Student: The target is a DUF3558 domain-containing protein from Amycolatopsis: MRSLATLSTFAVVIAGAAACSDEGDDPILPTTAPASTSTSSAGSSNSAPAVSEPLDEGKFLGDPCSSLTSSQKSDLGVEQQGRQAVEGGCSWEFGPNSEWIVQVTYIRVAGGLANDYDKNATGAYKDGYFEPATVAGYPAAFSSLADFRPATCDLNVGLNSEAIFHVTVRGDATKDNCKAATNVAARVIDTIKAGRQ

The starting minibinder is: SIIIRLILFEENEEYVVSIDDDGEIYQPAPSEEFKEKVEEEVEEHISDISDPDFGRLFVKIFEKALEELGLDDIYLDSAQPF

In silico complex, binder last:
Amino acid sequence: MRSLATLSTFAVVIAGAAACSDEGDDPILPTTAPASTSTSSAGSSNSAPAVSEPLDEGKFLGDPCSSLTSSQKSDLGVEQQGRQAVEGGCSWEFGPNSEWIVQVTYIRVAGGLANDYDKNATGAYKDGYFEPATVAGYPAAFSSLADFRPATCDLNVGLNSEAIFHVTVRGDATKDNCKAATNVAARVIDTIKAGRQ
Amino acid sequence: SIIIRLILFEENEEYVVSIDDDGEIYQPAPSEEFKEKVEEEVEEHISDISDPDFGRLFVKIFEKALEELGLDDIYLDSAQPF
């Protein structure tokens, strides 16, 4: 004796019908533009965008030449041997005569990338440049106190609220060295993410 | 704290020069002549050093020193405030 097959309560709770009945005439707000993330909000950049997925600089601050893997250096066209010319930084040579340099430097500074935006707000960059950017989903800015472009391009990338890394590319002045800096920064981000193990 | 970092290149070797909150200048000097020239230029512009544009002034001082000494092998190539 087991008669328990009769609790097919199709008790459909109809309360859901109320959800579709309140179609009002809303005042026009195209606010719902789902692409409001277009960053077109004018790179006006009064404040640094938040770092949504913070990265830890700690492993690389003491070993900055590990910021690029062997395959990344090959893909970028830089030499495999780096040198640590400064604390927290590494340089790699490139070009047919090893005459050009990529430097990656880790910098601990209160506010991280927000410090760079604050400097721009004070007018520090008026003789140079300040151009908001995004690298691999990380907030960034091209910035310098003087404009050394096209031969040299400087890029700061926000890691967290206490640190950035800085990329300097000193390259062929007929090439897009700011694009090169962006490509290096994207690879550095990939390496830092992989190093979280 | 470090407030400004300058990067100078000599034969693809990097030198990092920094200026602290007291205006103290630290640099790996490519020569004593260069160091003395920079110090002279700083002294000549001391009244401007309190300007909120201090970092840009130092870039100009370093560029002027390189030009006046004819140091063709040394480039000021990056300048960042921190």

Tutor: All structures, and all verdicts on whether binding rises, falls or holds, are computed rather than measured.

Student: True or false: substituting Glu63Tyr and Ser78Arg in the binder changes binding very little.

Tutor: False; predicted binding deteriorates sharply, and no reliable pose emerges. Helical Glu63 has no steady contact, but Ser78, in the third strand, hydrogen-bonds to target Asp154. Arginine may be too long there, though either substitution could be responsible.

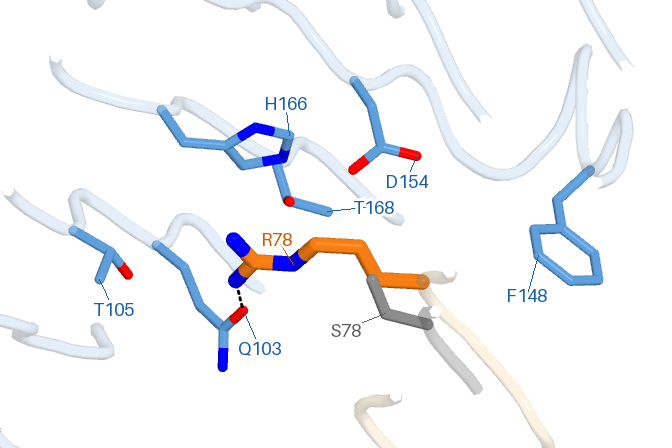
Ser78Arg near target Asp154 and His166, with the old side chain gray, the new one orange and target residues blue. In every panel, a dashed line is a polar contact in that particular model; a bond that most other predictions lack is treated as absent in the text.

Student: Which way does binding move with Ile4Lys and Arg56Ala?

Tutor: Steeply downward in the prediction, with no dependable pose. First-strand Ile4 grazes target Leu145, a greasy partner for lysine. Helical Arg56 lies against target Lys126 despite their like charges and forms a salt bridge with target Asp127, which alanine cannot do.

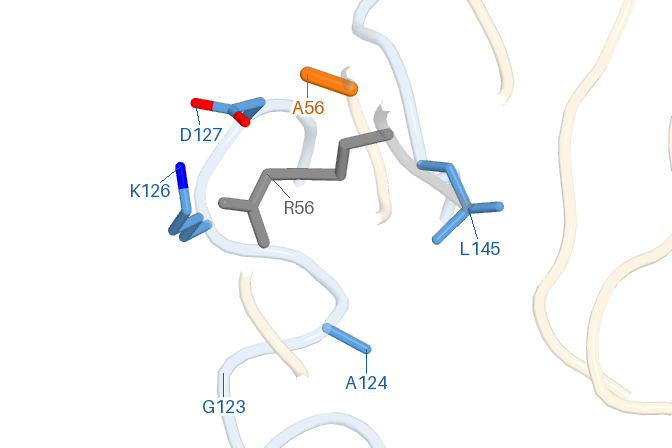
Arg56Ala near target Lys126 and Asp127.

Student: Does Asp77Asn with Gln80Ala gain or lose affinity?

Tutor: It is predicted to lose a great deal, and its placement is uncertain. In the third strand, Asp77 hydrogen-bonds to target Thr152 and pairs with target Arg170. Gln80 hydrogen-bonds to the target's Ser143 backbone and rests on its Asp154 and His166. One substitution removes a charge, the other most of a side chain.

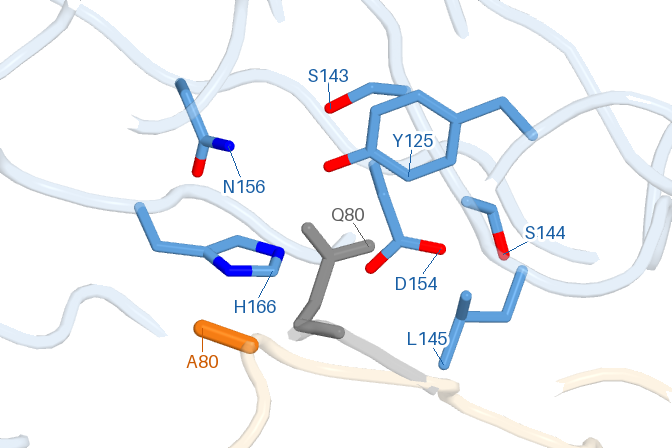
Gln80Ala laid onto the earlier design's pose, near target Ser143, Asp154 and His166.

Student: How would you rate Pro52Gly with Asp77Ser?

Tutor: Beneficial, most likely; this candidate becomes the working design. Helical Pro52 has no steady contact, while glycine brushes the target's Thr122 to Ala124. Ser77 gives up the salt bridge and only skims target Phe148, Thr152 and Asp154, so that bridge appears dispensable. Binder Ile4 now settles against target Leu145, perhaps reflecting a better overall fit.

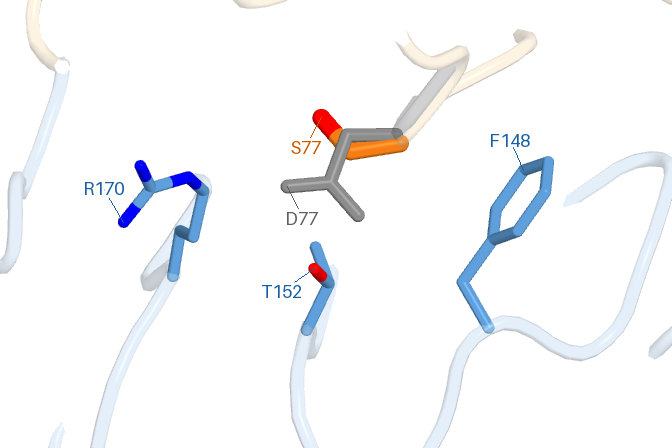
Asp77Ser near target Phe148, Thr152 and Arg170.

Student: What happens if we go with Arg5Met, Ser50Pro and Pro81Glu?

Tutor: Predicted binding gets much weaker, with no trustworthy pose. First-strand Arg5 hydrogen-bonds to target Gln103, Thr105 and His166, while third-strand Pro81 nestles against target Lys119, Tyr125 and Leu145. Loop residue Ser50 has no steady contact, but proline could distort the binder there. The three effects cannot be separated.

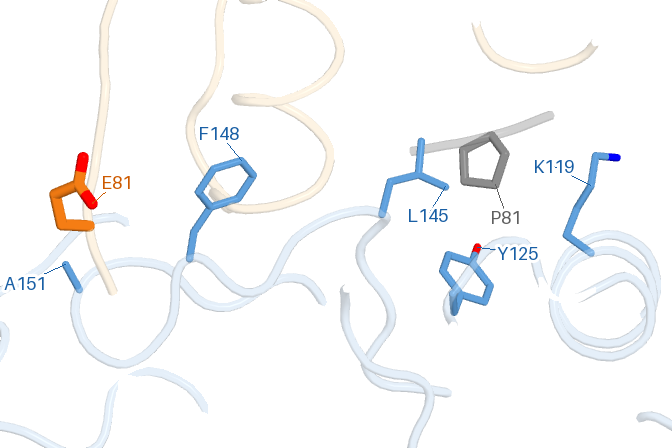
Pro81Glu laid onto the earlier design's pose, near target Lys119, Tyr125 and Leu145.

Student: Is Phe9Trp with Asp53Asn and Gln80Glu better, worse or the same?

Tutor: Worse, by prediction. In the first strand, tryptophan keeps phenylalanine's contacts with target Ile101 and Arg170. Helical Asn53, however, loses a salt bridge to target Lys126. Glu80 loses a hydrogen bond to target Asn156 and brings negative charge near target Asp116 and Asp154, where repulsion is plausible.

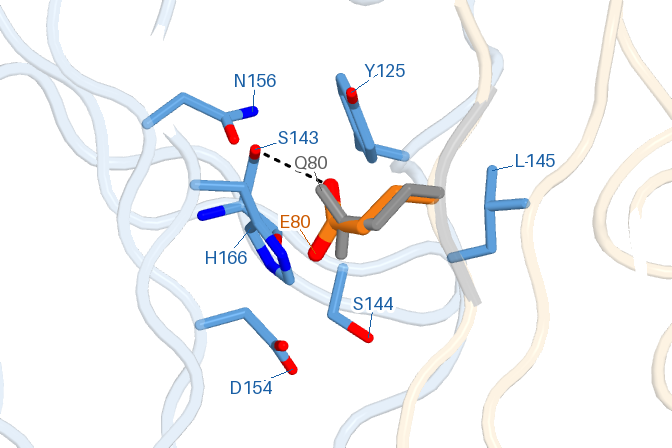
Gln80Glu near target Ser143, Asp154 and Asn156.

Student: True or false: Ile4Thr with Glu13Ser leaves binding much as it is.

Tutor: True, as modelled, and the working design stays. The smaller, more polar Thr4 only grazes target Leu145, and second-strand Ser13 loses a faint touch with target Arg83. Binder Ser77 and Ala79 gain backbone hydrogen bonds to the target, possibly offsetting two lost at binder Asn12.

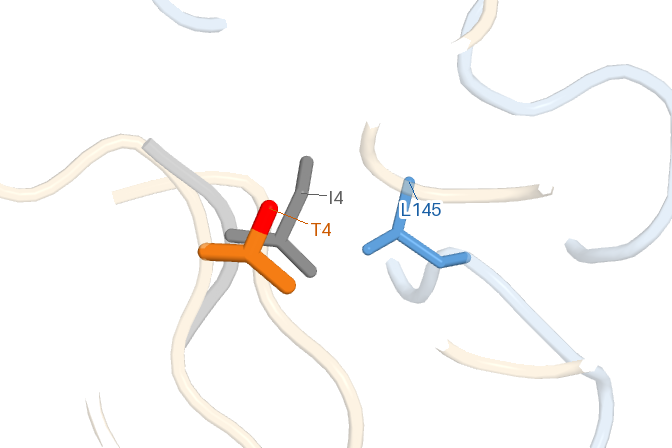
Ile4Thr beside target Leu145.

Student: In which direction do Arg5Met, Leu6Ala and Phe82Tyr shift binding?

Tutor: No real shift is predicted, so none is kept. Met5 loses arginine's hydrogen bonds but still leans on target Thr105, and position 6 has no steady contact either way. At the binder's tip, Tyr82 retains the contact with target Ile107 and adds a backbone hydrogen bond with target Lys119. A gain could be masking a loss.

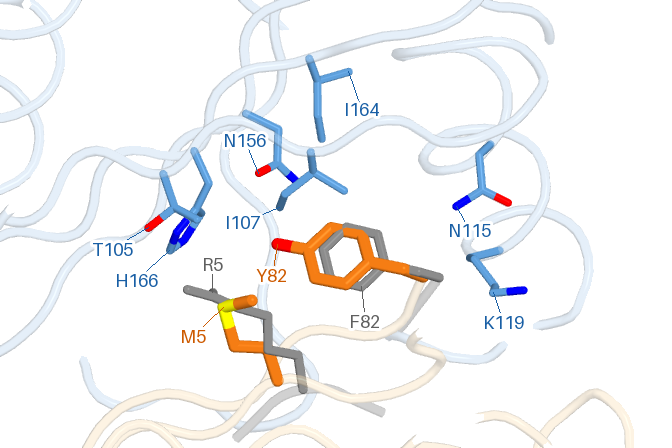
Phe82Tyr and Arg5Met near target Thr105, Ile107 and Lys119.

Student: Is affinity gained or lost with Ile2Ala and Glu13Ala?

Tutor: Lost, according to the prediction. Ile2, near the chain's start, has no steady contact, and Glu13 loses just its brush with target Arg83, which explains little. The effect may be indirect: binder Asn12 loses hydrogen bonds to target Arg83 and Ser98, although that also happens in the neutral Glu13Ser candidate.

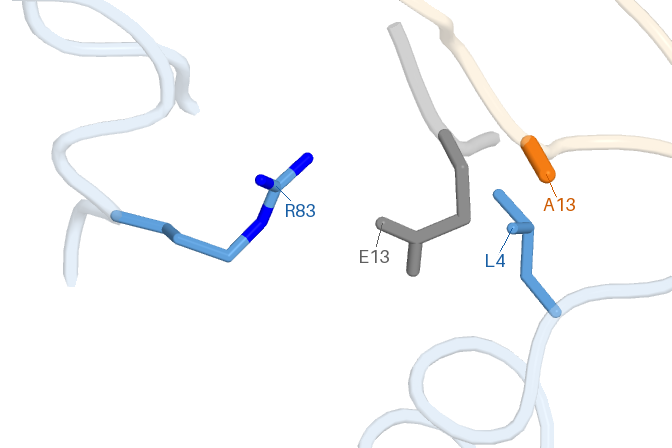
Glu13Ala near target Arg83.

Student: Rate Leu76Ile with Phe82Tyr.

Tutor: Harmful, most likely. Tyr82 again meets target Ile107 and Lys119, and third-strand Ile76 lies on target Phe148 as leucine does. The contacts reveal no cause, but since tyrosine is tolerated in another candidate, I suspect isoleucine's different branching.

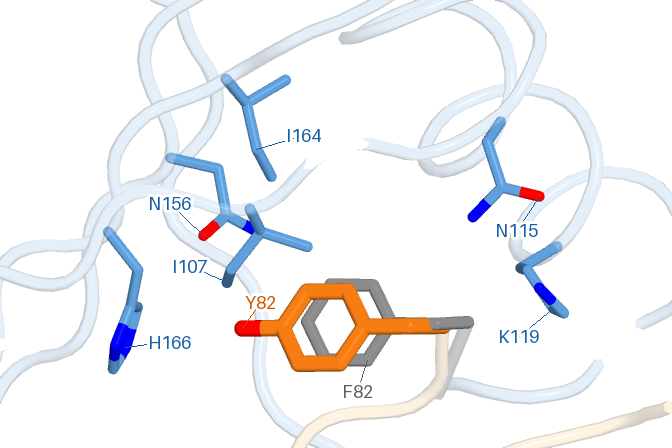
Phe82Tyr near target Ile107 and Lys119.

Student: What if we choose Asn12Glu, Val16Thr and Tyr75Lys?

Tutor: Binding is expected to weaken. Loop residue Asn12 engages target Arg83, Ser98 and Glu99; glutamate holds none, perhaps repelled by Glu99. Third-strand Tyr75 packs against and hydrogen-bonds to target Arg170, whereas the like-charged lysine loses contact. Second-strand Thr16 stays on target Val86 and adds a hydrogen bond to target Gln103, making it the least likely culprit.

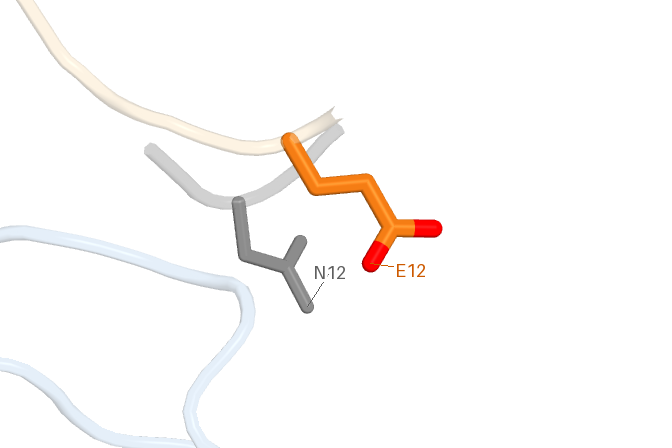
Asn12Glu, with the old binder laid onto the new pose and no target residue close enough to draw.

Student: How does Glu11Asp with Phe82Met compare with the working design?

Tutor: Far worse, computationally. Shortening loop residue Glu11 removes only a glancing contact with target Arg170. Met82 leaves target Ile107 and merely skims target Lys119, suggesting that a flexible chain replaces the aromatic ring poorly.

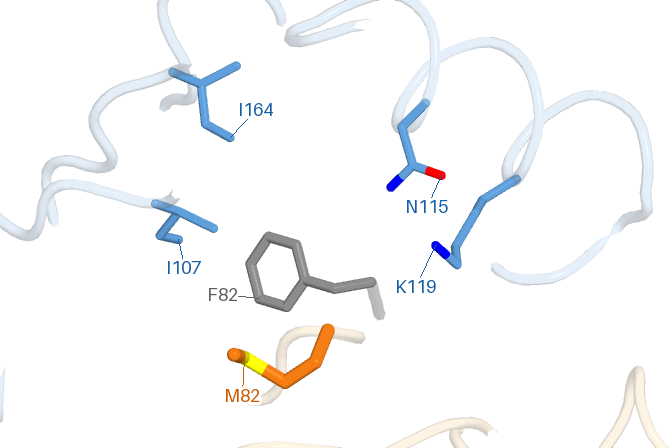
Phe82Met near target Ile107 and Lys119.

Student: True or false: Pro81Glu with Phe82Tyr makes little difference.

Tutor: False; predicted binding improves, giving a new working design. Glu81 gives up proline's contact with target Tyr125, keeps target Leu145 and forms a salt bridge with target Lys119. Tyr82 rests on target Ile107 and Ile164 and hydrogen-bonds to target His166. The charge pairing plausibly helps, but each substitution also appears in a weaker candidate, so context matters.

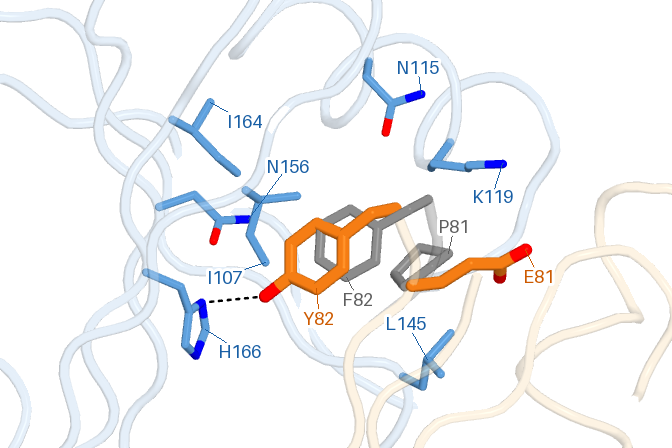
Phe82Tyr and Pro81Glu near target Ile107, Lys119, Ile164 and His166.

Student: Which way does binding go with Arg5Ile, Ser77Tyr and Gln80Glu?

Tutor: Downward, in the model. Ile5 loses arginine's hold on target Gln103. Tyr77 keeps the backbone hydrogen bond to target Thr152 and adds packing on target Thr168 and Arg170. Glu80 loses the bond to target Ser143 and again sits by target Asp154, which strengthens the suspicion of repulsion.

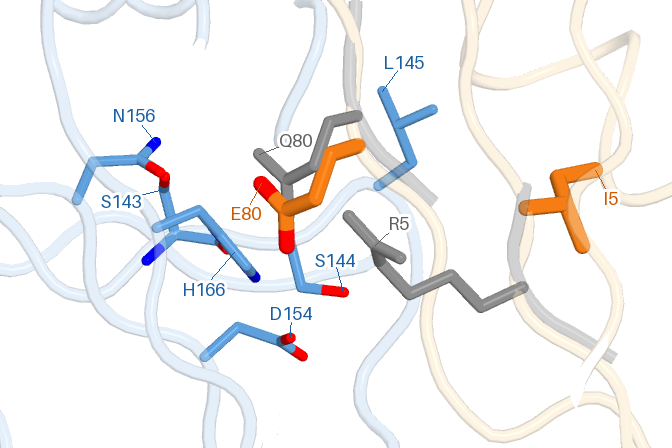
Gln80Glu and Arg5Ile, with the old binder laid onto the new pose, near target Ser143, Asp154 and His166.

Student: Do Leu76Phe and Ala79Leu gain or lose affinity?

Tutor: They lose heavily in the prediction. Phe76 still meets target Phe148. Third-strand Leu79 keeps alanine's backbone hydrogen bonds to target Ser144 and Leu145 but loses its contact with Phe148. Binder Val59 also leaves target Leu145, and binder Arg56 leaves target Ala124, as if the extra bulk pushes the helix away.

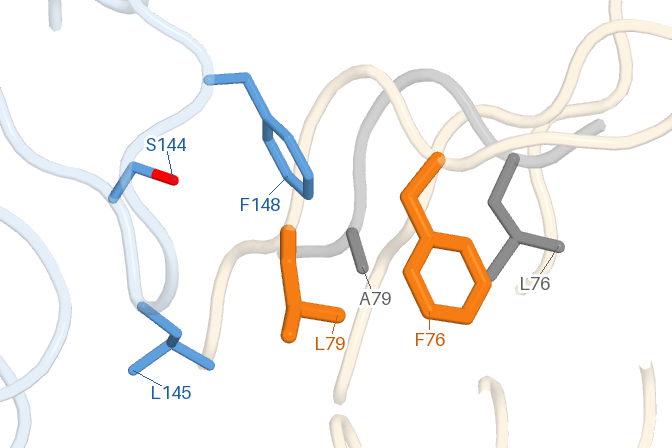
Ala79Leu and Leu76Phe near target Ser144, Leu145 and Phe148.

Student: What is your rating of Arg56Met, Leu76Glu and Ser77Thr?

Tutor: Very harmful, most likely, with no convincing pose. Methionine cannot form arginine's salt bridge with target Asp127, and glutamate replaces a hydrophobic partner of target Phe148 with a charge. Threonine could in principle keep serine's backbone bond to target Thr152, so it seems the mildest change.

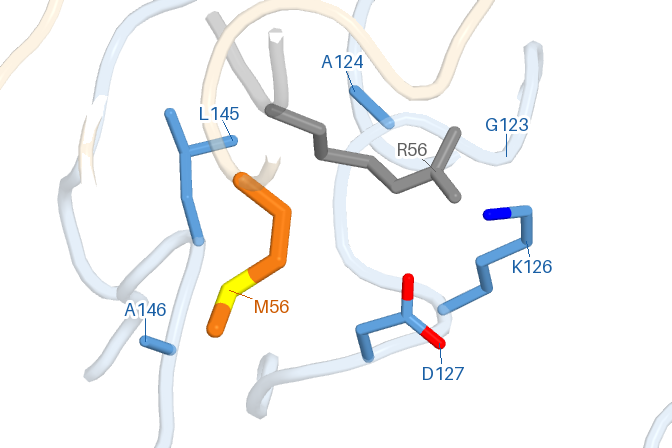
Arg56Met near target Ala124, Lys126 and Asp127.

Student: What happens with Ile4Val, Val16Thr and Phe58Val?

Tutor: Predicted binding improves, and all three are kept. Val4 packs against target Leu145, a contact Ile4 no longer makes in the working design. Thr16 stays on target Val86, and helical position 58 has no steady contact before or after. The restored hydrophobic contact may help, but no substitution is isolated.

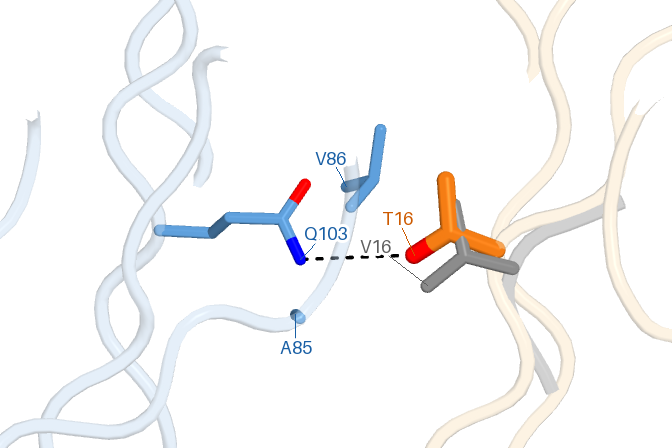
Val16Thr near target Ala85, Val86 and Gln103.

Student: Which design comes out best overall?

Tutor: That last candidate, predicted to bind far better than the start. It carries Ile4Val, Val16Thr, Pro52Gly, Phe58Val, Asp77Ser, Pro81Glu and Phe82Tyr: SIIVRLILFEENEEYTVSIDDDGEIYQPAPSEEFKEKVEEEVEEHISDISDGDFGRLVVKIFEKALEELGLDDIYLSSAQEY

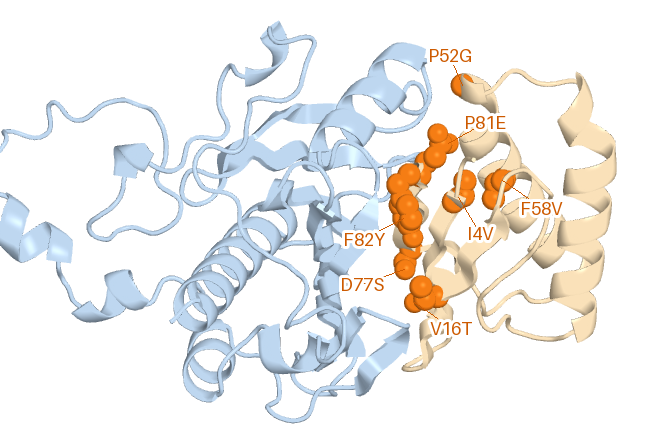
The final complex, with the target pale blue, the binder pale orange and side chains that differ from the start as orange spheres.

Student: So what does this target want from a binder?

Tutor: The predictions favor a third strand that hydrogen-bonds through its backbone to target Ser144, Leu145 and Thr152. Along it, they favor tyrosine at 75 for target Arg170, leucine at 76 for target Phe148, and small residues at 77 to 79, with Ser78 bonding to target Asp154. Then come neutral glutamine at 80, glutamate at 81 for target Lys119, and an aromatic ring at 82 for target Ile107.

Elsewhere, binder Val4 and Val59 cover target Leu145, binder Phe9 rests on target Ile101 and Arg170, and binder Arg5 bonds to target Gln103 and Thr105. Binder Arg56 and Glu14 form salt bridges with target Asp127 and Arg83, respectively.

The predictions argue against bulk at binder positions 78 and 79, negative charge at 80, lysine at 4 or 75, methionine at 82, and replacing Arg56 or Leu76. Because the substitutions always come in groups, each of these preferences is an inference.